Client: The target is a type II toxin-antitoxin system HicB family antitoxin from Actinomycetota.

Target sequence: MKDYLVIYEQAEDGGWGAHSPDVEGVYALGRTREEVEARMVEALSAHLDHLRERGEPVPEPHTEAGRVAA

Starting nanobody: EVQLVESGGGVVQPGGSLRLSCAASGFTLSRRVNYWYRQAAGIERELIASITLVRYIEYVKSVKGRFTISRDNSENTMYLQMNSLRAEDTGLYYCATSDDVIVIRLTKLHWGQGTLVTVSS

Predicted structure:
Amino acid sequence: MKDYLVIYEQAEDGGWGAHSPDVEGVYALGRTREEVEARMVEALSAHLDHLRERGEPVPEPHTEAGRVAA
Amino acid sequence: EVQLVESGGGVVQPGGSLRLSCAASGFTLSRRVNYWYRQAAGIERELIASITLVRYIEYVKSVKGRFTISRDNSENTMYLQMNSLRAEDTGLYYCATSDDVIVIRLTKLHWGQGTLVTVSS
Repeated sequence: MKDYLVIYEQAEDGGWGAHSPDVEGVYALGRTREEVEARMVEALSAHLDHLRERGEPVPEPHTEAGRVAA
Repeated sequence: EVQLVESGGGVVQPGGSLRLSCAASGFTLSRRVNYWYRQAAGIERELIASITLVRYIEYVKSVKGRFTISRDNSENTMYLQMNSLRAEDTGLYYCATSDDVIVIRLTKLHWGQGTLVTVSS
């Protein structure tokens, strides 16, 4: 199973959103970080399965994240 | 009841600008993924921009750098600022929203009625 980088962001009202830089048009939304994590797993799986079923190219993961102390 | 009402369409010359509005009622825009689409005559609807609750934004290549999506949470309204308009931008512009917290290409959308943009000399 390939690993895709996922970015999680919190809105000012406390809600959460997730996306992957390597997979366009796939998002998960939720009230908690835990909800969004679970939903993003489901979203990526469903989207990638859809692409495979249609014979469309599956994007390859190619993005990494890091942290730098400032 | 979920409703989306577009406004701001009109006739403009090439190189001109227009600002479209999408007023939402029956739901909160900032708790969904929201979209602008357009449809030229004889062509299927085309996604042009999306914005999430965290203001993560994606554009298609044909409008990137010319169009700007934004959202005013206090007015529950989304905007599309269109600059450097071209003849190929002519079409019916729709806003749309997802009913789901898991959003993929198969996800069904709720649509507005559309606002017409005509770019002609």

Consultant: Every structure and outcome here comes from prediction, not measurement.

Client: Numbering sequentially along each chain, what happens with nanobody swaps V33D in CDR1 and L53I, Y56F and E58M in CDR2?

Consultant: Computed binding goes down sharply from the starting design, our template. Binder V33, Y56 and E58 originally touch target Y27, and L53 touches target W16 and L29. The variant has no reliable placement. Burying aspartate or losing E58's hydrogen bonds could hurt, but neither is isolated.

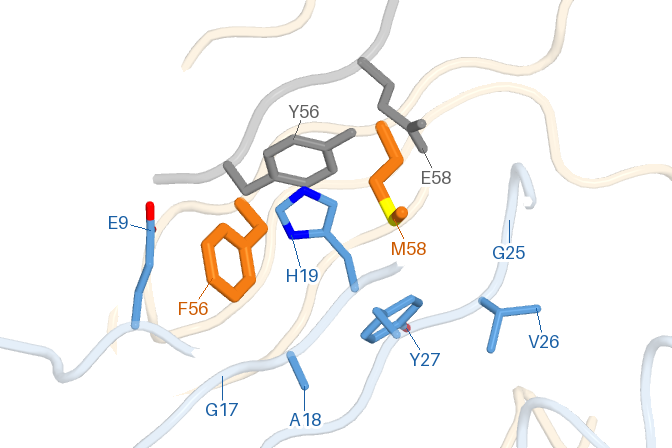
E58M and Y56F near target H19, G25 and Y27, with old side chains gray, new ones orange and target residues blue. Each close-up shows one of several predicted models, with close polar atoms joined by dashes; some don't hold up in repeat predictions, and the text doesn't count them.

Client: What about Y56N with V101Y, V103M and R105E in CDR3?

Consultant: They are predicted to destabilize the complex greatly. The template's V101 and V103 form backbone hydrogen bonds with target strand residues L29 and Y27. Larger side chains might disturb that pairing, though the new contacts are unknown and any of the swaps could contribute.

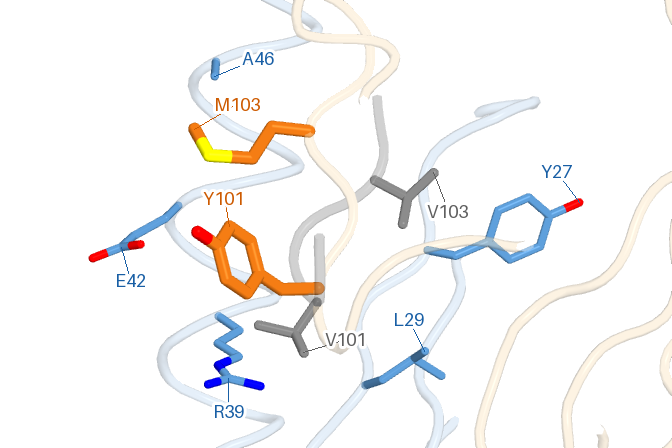
V101Y and V103M beside target Y27, L29 and R39.

Client: And V33L alone?

Consultant: That design is far less likely to bind, by the model. Valine rests against target Y27 and L29, while leucine yields no convincing arrangement. Both are hydrophobic, so I infer that space is tight.

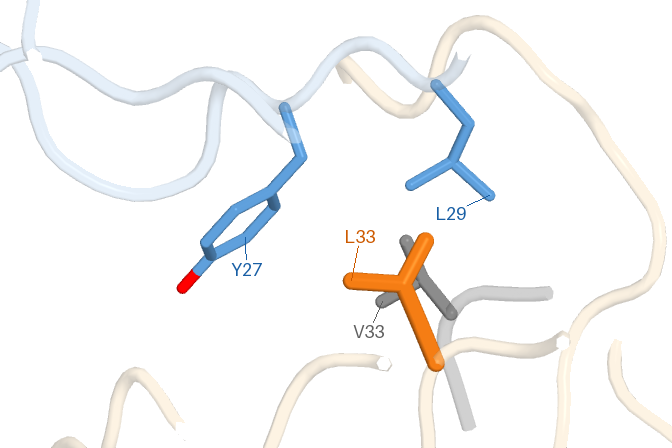
V33L with target Y27 and L29.

Client: How do Y56H, V101W, I102K and V103F fare?

Consultant: Computed binding drops steeply. Binder I102 normally lies against target helix residues R39, E42 and A43. Lysine there, flanked by two bulky aromatics, may fit poorly, but the structure is too uncertain to assign blame.

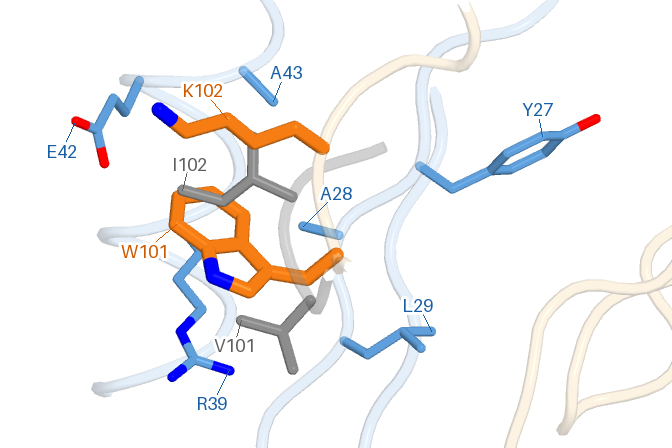
V101W and I102K near target L29, R39, E42 and A43.

Client: What does S50L do in CDR2?

Consultant: It is predicted to destabilize the complex severely. Serine hydrogen-bonds to target Y27. Leucine's position is unresolved, but it is larger and lacks the hydroxyl, and either could matter.

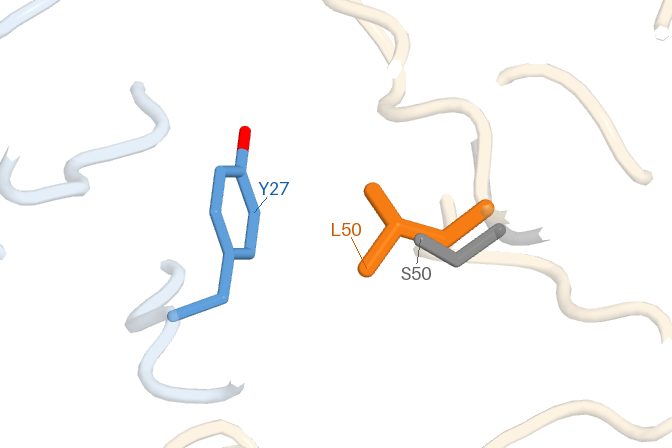
S50L beside target Y27.

Client: And V54I, in the same loop?

Consultant: Computed binding goes down. Valine touches target strand residues E9, Q10 and A11, whereas isoleucine loses Q10. The extra carbon apparently seats the side chain less well.

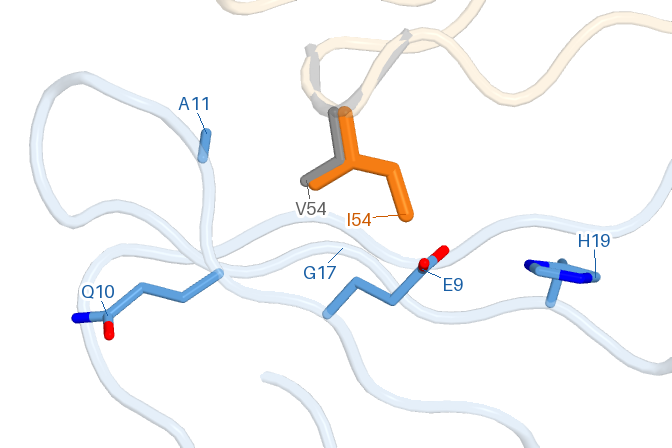
V54I with target E9, Q10 and A11.

Client: What about S50M?

Consultant: By the model, this design is less likely to bind, though the drop is smaller than with leucine. Methionine cannot reproduce serine's hydrogen bond to target Y27 either. Its flexibility may soften the penalty, but no dependable structure supports that.

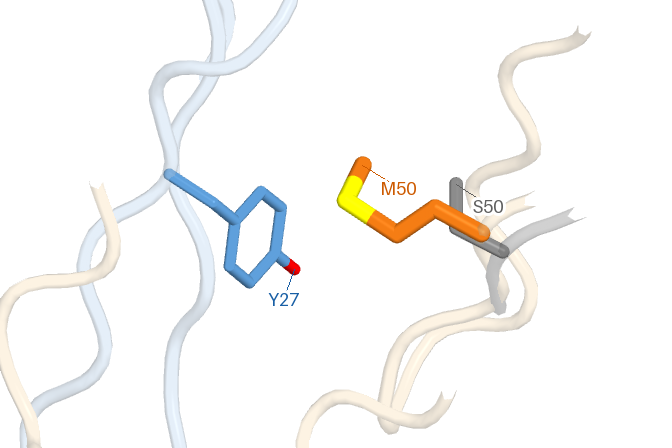
S50M next to target Y27.

Client: How does V101E do?

Consultant: The swap is predicted to destabilize the complex. Valine sits against target L29 and R39. Glutamate could in principle pair with that arginine, but this design finds no clear docking position, so contacts leave the loss unexplained.

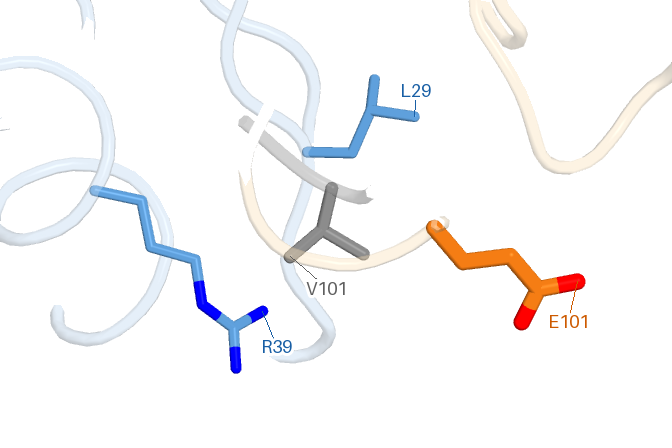
V101E with target L29 and R39.

Client: And I102R, next door?

Consultant: Computed binding falls a long way. Isoleucine lies along the target helix, and arginine has no trustworthy placement. A long, positive side chain near target R39 plausibly brings repulsion and poorer packing.

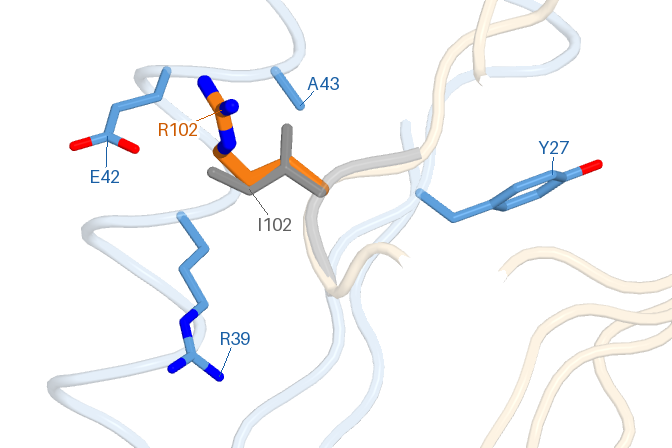
I102R near target R39, E42 and A43.

Client: What if R32V, T52M, V103E and I104Y change all three CDRs?

Consultant: The model makes that design much less likely to bind. Binder R32 only grazes target L29, but T52 and V103 meet target Y27, and I104 nestles among target V26, A43, A46 and H47. Added bulk or charge may disrupt these contacts, though the new geometry is uncertain.

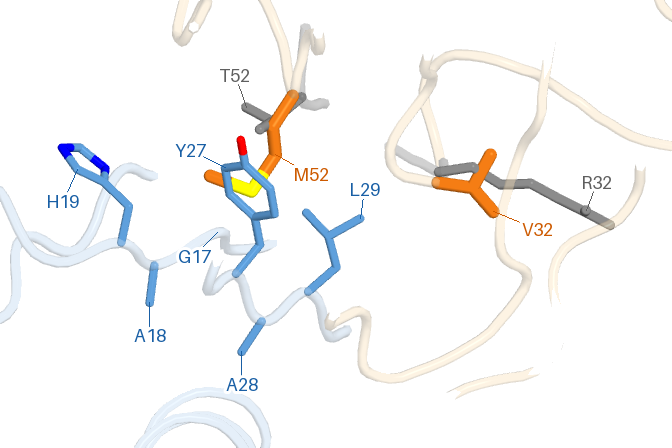
T52M and R32V near target H19, Y27 and L29.

Client: What does R105P do in CDR3?

Consultant: Computed binding goes up sharply, and this becomes the template. Arginine touches target H50 and forms a salt bridge with target E56; proline instead lies against target G25 and H47. Elsewhere, binder L53 loses target G15 and binder I104 loses target A46. Proline's snug fit, or its stiffening of the loop, presumably outweighs those losses.

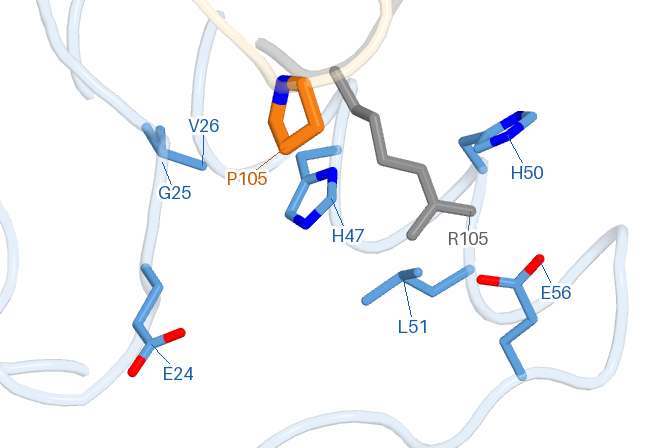
R105P with target G25, H47, H50 and E56.

Client: On that template, what about V54A, I57A, D100S and V101E?

Consultant: Together they are predicted to destabilize the complex. Binder E101 gains a salt bridge with target R39, and binder R55 one with target E12. However, A54 reaches only target E9, binder E58 loses its hydrogen bond to target G25 and its packing against Y27, and the two chains' R31 residues bring like charges close. Binder positions 57 and 100 contribute little contact either way. The losses seem to dominate, and the template stays.

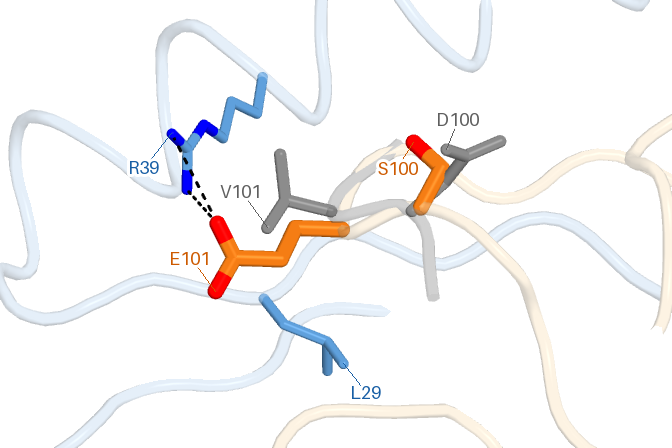
V101E and D100S near target L29 and R39.

Client: And L53N, R55A, V101D and I104T?

Consultant: This design is more likely to bind, by the model, and all four swaps join the template. N53 trades leucine's packing against target A11 and W16 for a hydrogen bond to the W16 backbone, still touching L29. D101 keeps its backbone bond to target L29 and adds a salt bridge with R39. A55 gives up a faint contact with target E12, while T104 keeps target A43 and H47 but loses V26. The new polar bonds may explain the gain, though no swap is isolated.

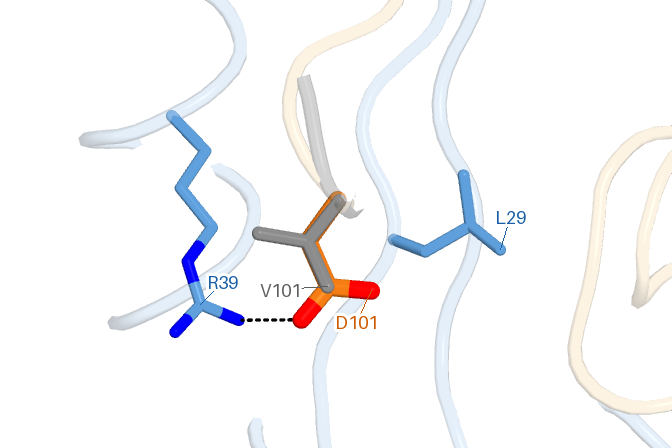
V101D beside target L29 and R39.

Client: How does R31Y in CDR1 compare?

Consultant: Computed binding is essentially unchanged, so the template keeps arginine. Its salt bridge with target D13 gives way to glancing contacts with D13 and L29, suggesting that this bridge is dispensable.

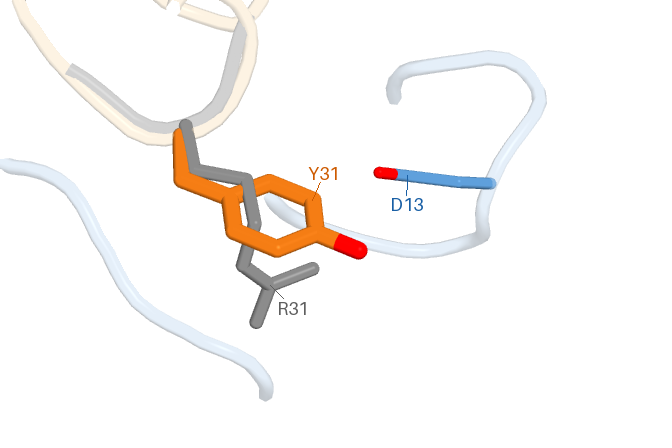
R31Y with target D13.

Client: What about V33Y, T52L, I102K and V103Y?

Consultant: They are predicted to destabilize the complex heavily. Three compact binder residues around target Y27 grow larger, and a positive charge is introduced by target R39. No credible arrangement emerges, but crowding and repulsion would fit the results for V33L and I102R.

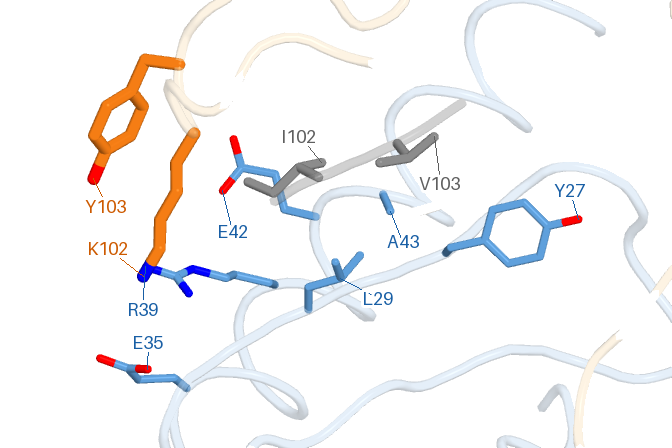
I102K and V103Y laid onto the template's pose, near target Y27, R39 and E42.

Client: And A55G, Y56H, D101V and I102V?

Consultant: By the model, this design is about as likely to bind, and the template stands. H56 retains target H19 and Y27, V102 retains the target helix contacts, and G55, like alanine, makes no lasting contact. V101 loses the salt bridge with target R39 but keeps the backbone bond. That bridge therefore looks optional, unless the other swaps compensate.

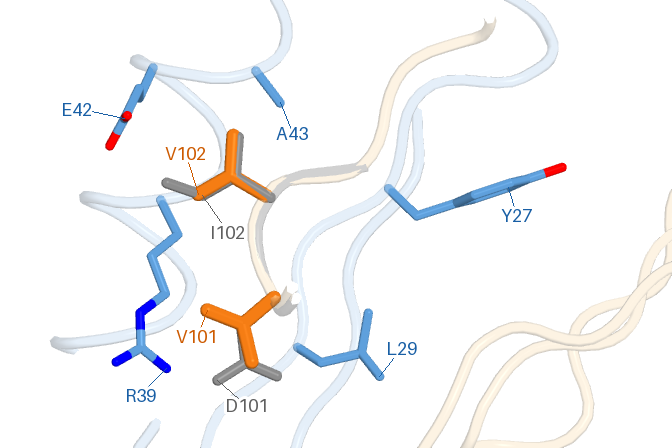
D101V and I102V near target L29, R39, E42 and A43.

Client: What happens with R32Y, S50N, D101Y and I102F?

Consultant: Computed binding goes down. Y32 still just brushes target L29, N50 hydrogen-bonds to and leans on target Y27, and Y101 and F102 keep their positions' packing partners. The salt bridges to target R39 and D13 disappear, as does binder E58's packing against target Y27. Since each bridge seems expendable separately, their combined loss or the added bulk may be responsible.

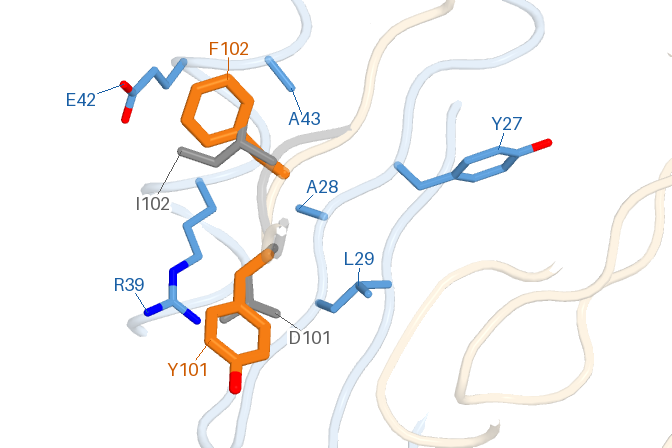
D101Y and I102F near target L29, R39, E42 and A43.

Client: Which design is best overall?

Consultant: The template carrying L53N, R55A, V101D, I104T and R105P, whose computed binding is far above the starting design's.

Its sequence: EVQLVESGGGVVQPGGSLRLSCAASGFTLSRRVNYWYRQAAGIERELIASITNVAYIEYVKSVKGRFTISRDNSENTMYLQMNSLRAEDTGLYYCATSDDDIVTPLTKLHWGQGTLVTVSS

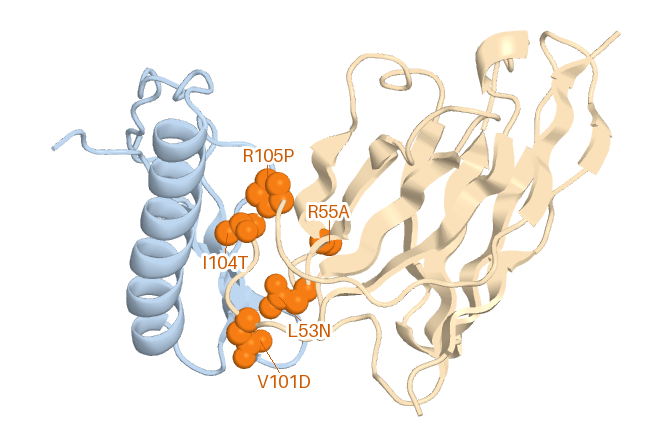
The whole final complex, with the target pale blue, the binder pale orange and side chains that differ from the start as orange spheres.

Client: So what does this target want from a binder?

Consultant: The predictions favor a close fit around target Y27 and L29. On the binder, that means compact V33, T52 and V103, a small hydrogen-bonding serine at 50, a ring at 56 and hydrogen bonds from E58. Valine suits 54, against target E9 to A11.

In CDR3, they favor backbone pairing through 101 and 103, aspartate or valine at 101, and a branched hydrophobic residue at 102 against the target helix. Proline at 105, beside target G25 and H47, gives the clearest predicted gain, while L106 covers target H50. Binder N53, A55, D101 and T104 are favored as a group.

They disfavor enlarging binder 33 or 54, hydrophobic replacements at 50 and positive charge at 102. Glutamate at 101 accompanies lower computed binding both times, so a possible salt bridge is not enough. Bulk or charge at 103 also looks risky, though that evidence comes only from combined swaps.